# Side-chain changes in a minibinder against ribosomal protein uS8

A lone phenylalanine is the only aromatic residue in this site on bacterial small ribosomal subunit protein uS8. It sits on a strand with lysines on one side and a run of valines on the other. All structures and outcomes here are computed predictions, untested by experiment.

Target sequence: MAMTDTIADMLTRIRNASKAQLPVVDIPASNLKREIARVLQEKGFIKKFVVVDDGKQGVLKILLRYTKGASAIQGIQRVSTPGLRHYVDVAKLPRVRNGLGYAIISTSKGVMTDHEAREQKVGGEVLAKVW

Starting 64-residue binder: SSDEDIELLAQSIYDTLVRKGAEKFTGVPIYVYAKEKREIRRMHKLLKEMLPNIEFILYDMDAQ

The binder lays helix 1 across the target's sheet and pairs strand 1 with the sheet's edge. Every mutation is in the binder, and each design is built from and compared with the running best, initially the starting sequence.

## Helix 1 and the paired strand

Design 1 carries p.Leu8Ser + p.Leu9Met in helix 1, where Leu8 touches target Leu63 and Leu9 rests against target Val24, Lys48, Val50 and Leu63. Predicted target engagement is comparable to the running best, which stays in place. Ser8 only grazes target Leu63, while Met9 trades target Val24 for Phe49 and Lys61. The reach of the flexible methionine may offset the smaller serine.

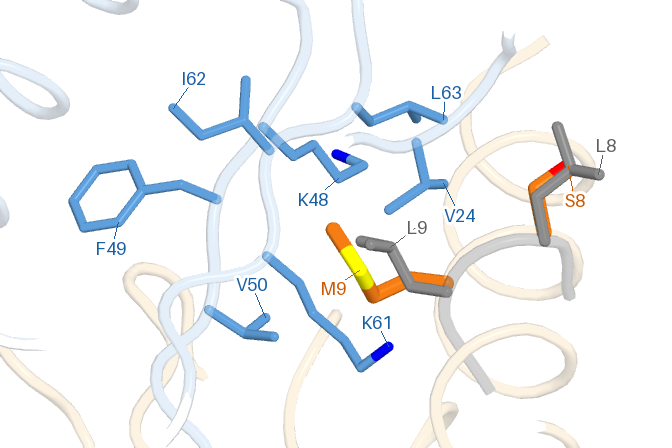
Close-up of p.Leu8Ser + p.Leu9Met near target Val24, Phe49, Val50 and Leu63, with old side chains gray, new ones orange and target residues blue. Dashes in these pictures mark polar contacts in a single prediction; only those that persist from model to model count as bonds in the text.

Design 2 combines p.Ile13Asp + p.Tyr31Phe. Ile13 in helix 1 lies against target Val52 and Lys61, and Tyr31 in strand 1 forms a backbone hydrogen bond with target Asp53. The mutant is expected to bind far less avidly and is set aside. It cannot be placed reliably on the target, so its contacts are unknown. A charge forced against valine is a likelier cause than a lost hydroxyl, although neither mutation is tested alone.

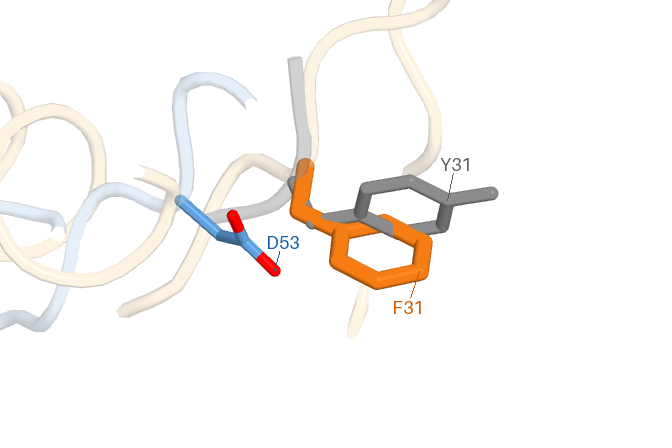
p.Tyr31Phe beside target Asp53, with the variant overlaid on the earlier design's pose.

Design 3 introduces p.Ile30Val + p.Tyr31Pro in strand 1, where Ile30 touches target Asp54 and Tyr31 bonds to the backbone of target Asp53. The modelled interaction is strengthened, and this becomes the running best. Val30 brushes target Val52 and Asp53. Pro31 keeps the backbone bond, presumably through its carbonyl, and adds close contact with Asp53. Binder Lys20 and Phe25 settle against target Asp54, and binder Thr16 bonds to target Asp26. Proline may hold the strand in a suitable shape, but the credit belongs to the pair.

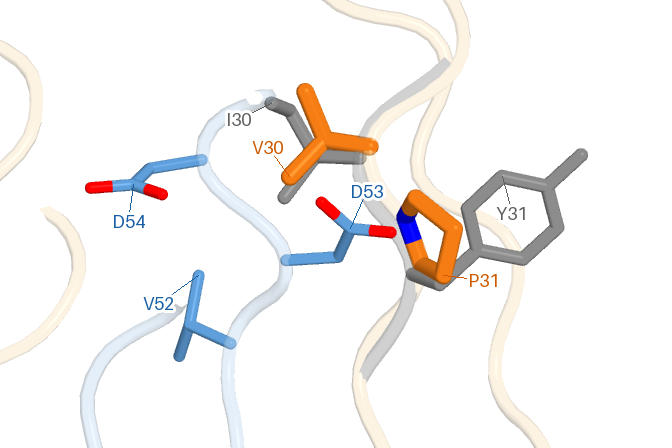
p.Ile30Val + p.Tyr31Pro alongside target Val52, Asp53 and Asp54.

## The rim and the ends of strand 1

Design 4 makes p.Leu8Phe + p.Met61Ser, replacing a leucine that touches target Leu63 and a loop methionine that touches target Phe49. The predicted consequence for complex formation is a loss, and neither mutation is kept. Phe8 contacts target Pro23 instead of Leu63, Ser61 finds no lasting partner, and binder Lys35 leaves target Gln41. Giving up both original hydrophobic contacts plausibly explains the decline.

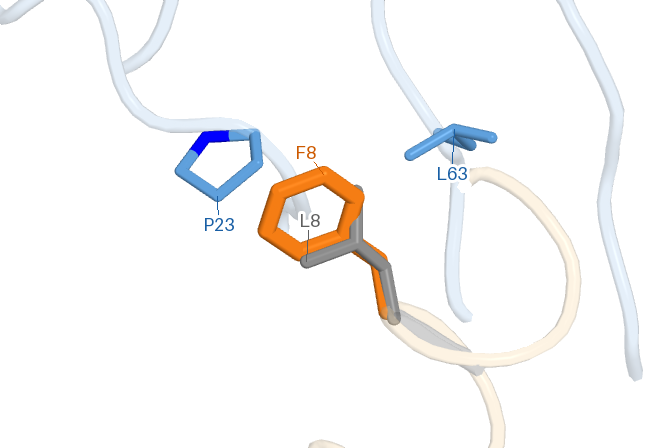
p.Leu8Phe shown with target Pro23 and Leu63.

Design 5 carries p.Arg19Tyr + p.Ala34Asp. Arg19 in helix 1 forms a salt bridge with target Asp26, and Ala34 in strand 1 lightly touches target Val50. Predicted engagement is sharply reduced, so the running best stands. Neither new residue holds a target contact, the binder shifts, and its Pro31 loses the backbone bond to target Asp53. Both the broken charge pair and an acid placed beside valine could contribute.

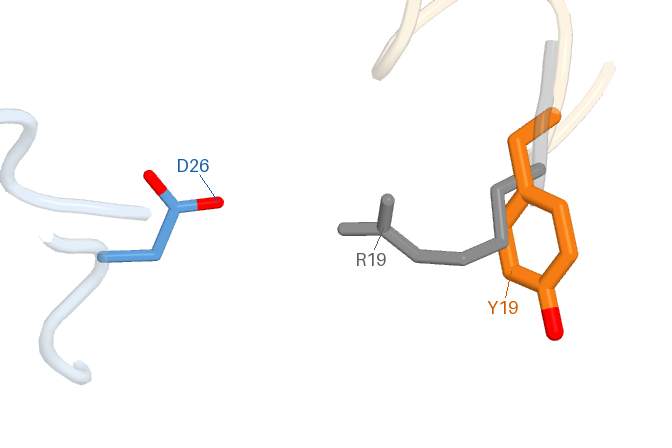
p.Arg19Tyr shown with target Asp26.

Design 6 combines p.Val30Pro + p.Lys35Gln. Val30 skims target Val52 and Asp53, while Lys35, in the loop after strand 1, lies against target Gln41 and Phe49. This mutant is predicted to bind much less avidly and is dropped. Pro30 touches target Asp54, and Gln35 bonds to target Gln41 while retaining Phe49. However, binder Tyr33 no longer nestles against target Val51, and binder Phe25 leaves target Asp54. Consecutive prolines may distort the strand, and the lost positive charge may also matter.

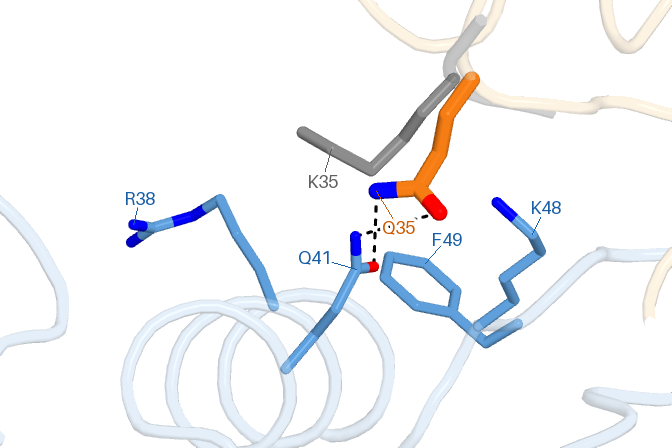
p.Lys35Gln among target Arg38, Gln41, Lys48 and Phe49.

## The sheet edge and the face of helix 1

Design 7 introduces p.Pro31Leu + p.Met61Glu, altering the proline that bonds to and touches target Asp53 and the methionine against target Phe49. The computed interaction is greatly weakened, and the variant is not retained. Leu31 keeps both kinds of contact with Asp53, but binder Lys20 fits less closely against target Asp54. Glu61 exchanges target Phe49 for a salt bridge with target Arg34. An exposed charge pair may be a poor substitute for hydrophobic contact, or the strand may miss proline's rigidity.

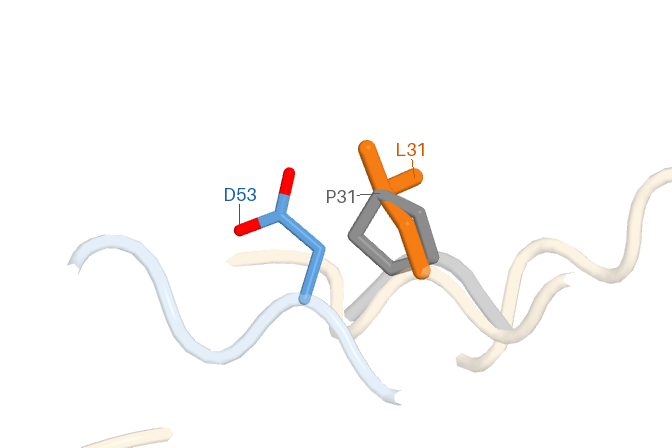
p.Pro31Leu next to target Asp53.

Design 8 makes p.Ser12Val + p.Pro31His. Ser12 in helix 1 touches target Val24 and Lys61, hydrogen bonding to the lysine through backbone and side chain, while Pro31 adjoins target Asp53. The predicted result for complex formation is a large loss, leaving the running best unchanged. Val12 touches the same residues without the hydrogen bonds, and His31 keeps only the backbone bond. Binder Leu9 also loses target Val24 and Leu63, suggesting that a branched side chain lacking the hydroxyl unsettles the helix.

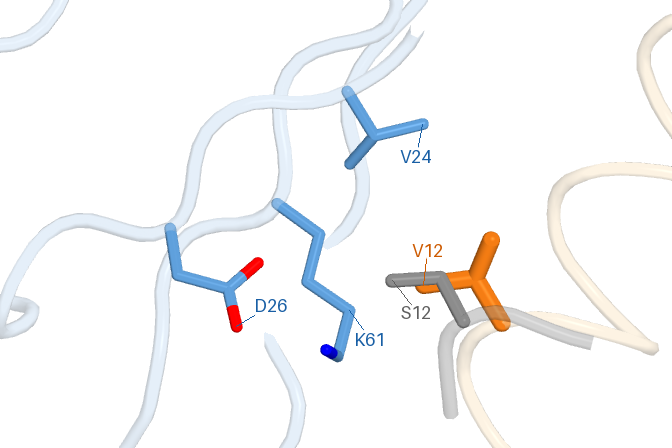
p.Ser12Val with target Val24, Asp26 and Lys61.

Design 9 carries p.Asp5Ser + p.Ile13Met in helix 1. Asp5 forms a salt bridge with target Lys47 and touches target Lys48 and Leu63, and Ile13 meets target Val52 and Lys61. Predicted engagement is reduced, and the design is discarded. Ser5 retains only target Lys48, whereas Met13 keeps its partners and adds target Val50. The short serine's lost contacts may outweigh that addition, or methionine may fit less well than isoleucine.

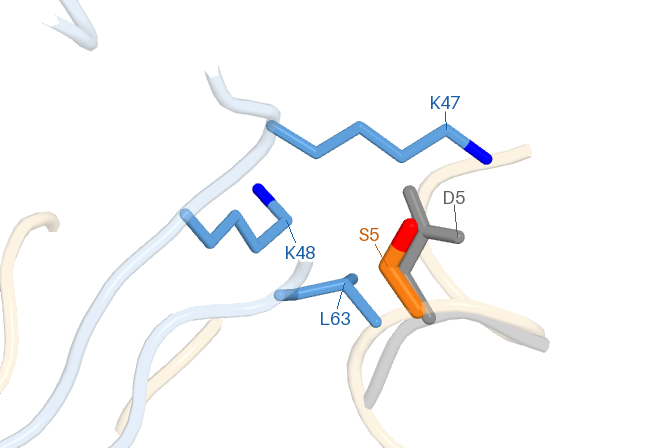
p.Asp5Ser near target Lys47, Lys48 and Leu63.

Design 10 combines p.Leu8Tyr + p.Pro31Tyr, at the positions touching target Leu63 and Asp53 respectively. The mutant is expected to bind less avidly and is not carried forward. Tyr8 spans target Pro23 and Leu63. The restored Tyr31 keeps the backbone bond but lacks proline's snug fit against Asp53, and binder Val32 loses target Val52. A looser strand edge is a plausible cause.

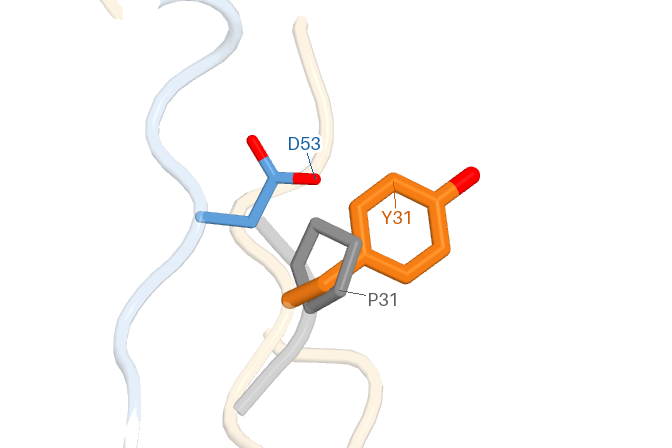
p.Pro31Tyr beside target Asp53.

Design 11 introduces p.Ile13Leu + p.Pro31Ile, changing the contact with target Val52 and Lys61 and the one with target Asp53. The modelled interaction is weakened, so the running best remains. Leu13 keeps the same partners, while Ile31 holds only the backbone bond. Binder Val32 loses target Val52, and binder Lys20 loosens against target Asp54. The contacts point toward position 31, although a poorer leucine fit cannot be excluded.

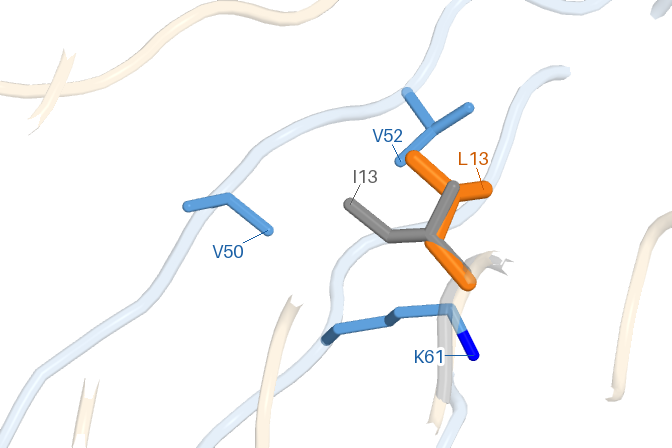
p.Ile13Leu with target Val50, Val52 and Lys61.

## Helix 2, the preceding loop and their neighbors

Design 12 makes p.Leu8Tyr + p.Glu39Gln. Leu8 touches target Leu63, and Glu39 in helix 2 forms a salt bridge with target Lys48. Predicted complex formation shows essentially no difference, and the running best is kept. Tyr8 again spans target Pro23 and Leu63, and Gln39 hydrogen bonds to target Lys48, so a neutral polar partner appears adequate there. Since design 10 shares Tyr8, its decline more likely comes from replacing Pro31.

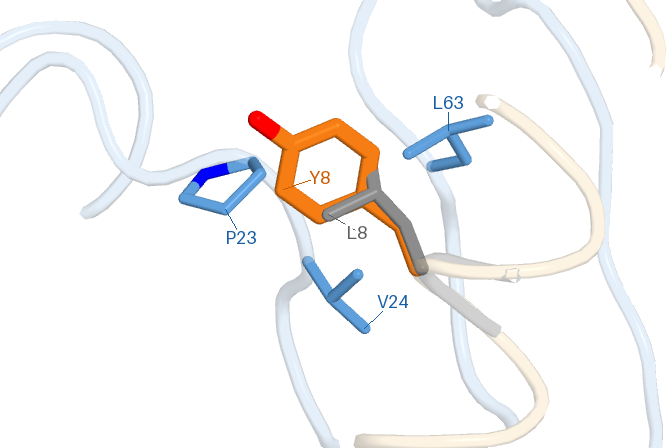
p.Leu8Tyr near target Pro23, Val24 and Leu63.

Design 13 carries p.Tyr33Val + p.Met43Ser. Tyr33 in strand 1 both touches target Val51 and bonds to its backbone, and Met43 in helix 2 grazes target Val50. Predicted engagement is greatly reduced, and both mutations are dropped. Val33 keeps only the backbone bond, and Ser43 has no persistent target contact. Despite some new contacts nearby, binder Leu9 loses target Val24 and Leu63. Shrinking these large side chains may uncover the valine strand and disturb the binder's own core.

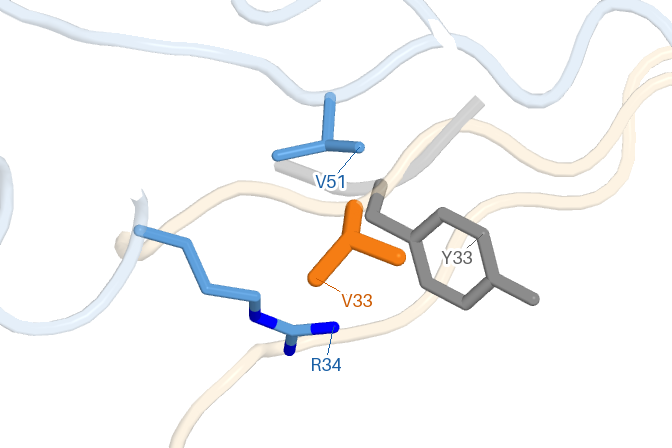
p.Tyr33Val with target Arg34 and Val51.

Design 14 combines p.Lys35Arg + p.Glu36Gly in the loop, where Lys35 touches target Gln41 and Phe49 and Glu36 brushes target Lys48. The mutant is predicted to bind more avidly and becomes the running best. Arg35 lies against target Arg38 and Phe49, hydrogen bonds to target Gln41 and forms a salt bridge with target Glu42. Its broad guanidinium group seems well matched to this polar helix face. Gly36 holds no contact but may help the loop turn, so their contributions remain unseparated. Binder Thr16 loses its bond to target Asp26, which therefore looks dispensable.

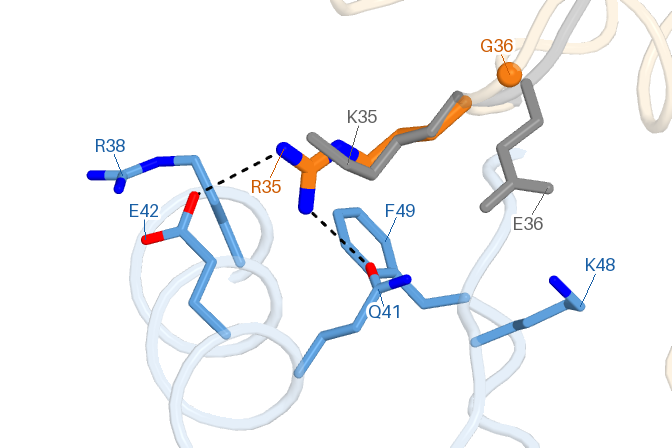
p.Lys35Arg + p.Glu36Gly among target Arg38, Gln41, Glu42, Lys48 and Phe49.

## The ends of helix 1

Design 15 introduces p.Asp5Asn + p.Leu9Met. Asp5 pairs with target Lys47 and touches target Lys48 and Leu63, while Leu9 contacts target Val24, Lys48, Val50 and Leu63. The computed interaction is preserved, and the running best stays. Asn5 hydrogen bonds to target Lys47 and still touches Leu63, and Met9 repeats its contacts from design 1. Taken with design 9, this suggests that reach and hydrogen bonding matter more than charge at position 5.

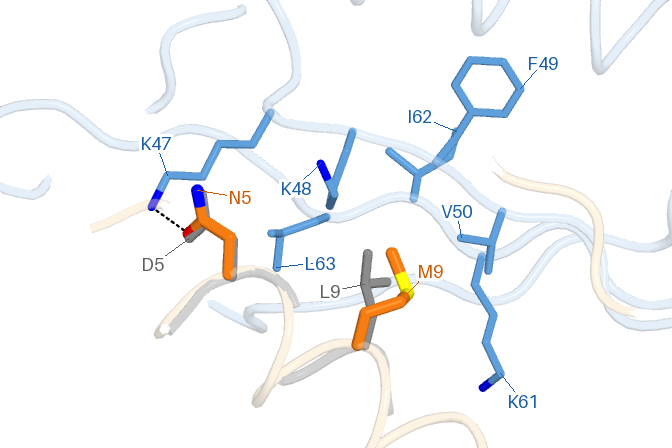
p.Asp5Asn + p.Leu9Met near target Lys47, Lys48, Phe49, Val50 and Leu63.

Design 16 makes p.Ile6Val + p.Lys20Asn. Ile6 skims target Lys48, and Lys20 rests against target Asp54 in a salt bridge. Complex formation is predicted to be about the same, so neither mutation is adopted. Val6 remains a marginal contact, and Asn20 only brushes target Asp54 and Lys56. The lost salt bridge may contribute little because it is exposed to solvent.

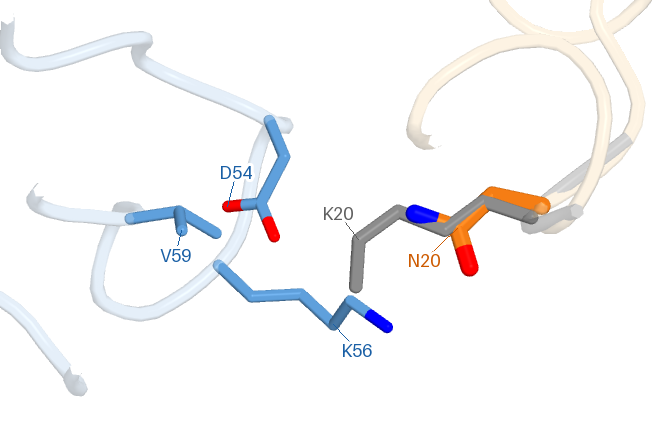
p.Lys20Asn near target Asp54, Lys56 and Val59.

## What the target wants from a binder

The overall best is design 14, carrying p.Ile30Val + p.Tyr31Pro + p.Lys35Arg + p.Glu36Gly. It is predicted to bind far better than the starting design, and its interface is modelled with confidence.

Final sequence: SSDEDIELLAQSIYDTLVRKGAEKFTGVPVPVYARGKREIRRMHKLLKEMLPNIEFILYDMDAQ

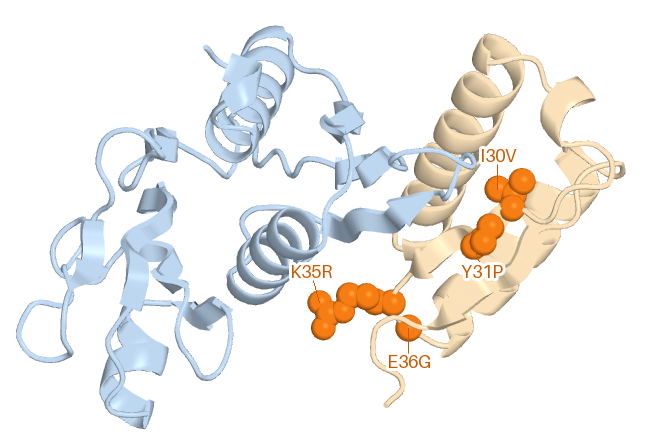
The whole final complex, with the target pale blue, the binder pale orange and side chains that differ from the start as orange spheres.

Because mutations come in pairs, preferences at single positions are inferences. The predictions favor a binder strand paired with the backbone of target Val51 and Asp53, with a large side chain such as Tyr33 covering the valine and Pro31, following Val30, against the aspartate. In the next loop they favor Arg35, accompanied by Gly36, reaching target Arg38, Gln41, Glu42 and Phe49. Binder Met61 supplies further hydrophobic contact with Phe49.

On helix 1, the predictions favor leucine or methionine at position 9 over target Val50 and Leu63, a small hydrogen-bonding Ser12 at target Lys61, and Ile13 against target Val52. Binder Arg19 is best left paired with target Asp26. Neutral amides appear acceptable at binder positions 5, 20 and 39, and position 8 accepts serine or tyrosine in the combinations tried.

The predictions disfavor designs that put acids beside the target's valines at binder positions 13 or 34, add a proline at 30, replace Pro31 or Ser12, shrink Tyr33 and Met43 together, or make position 61 polar.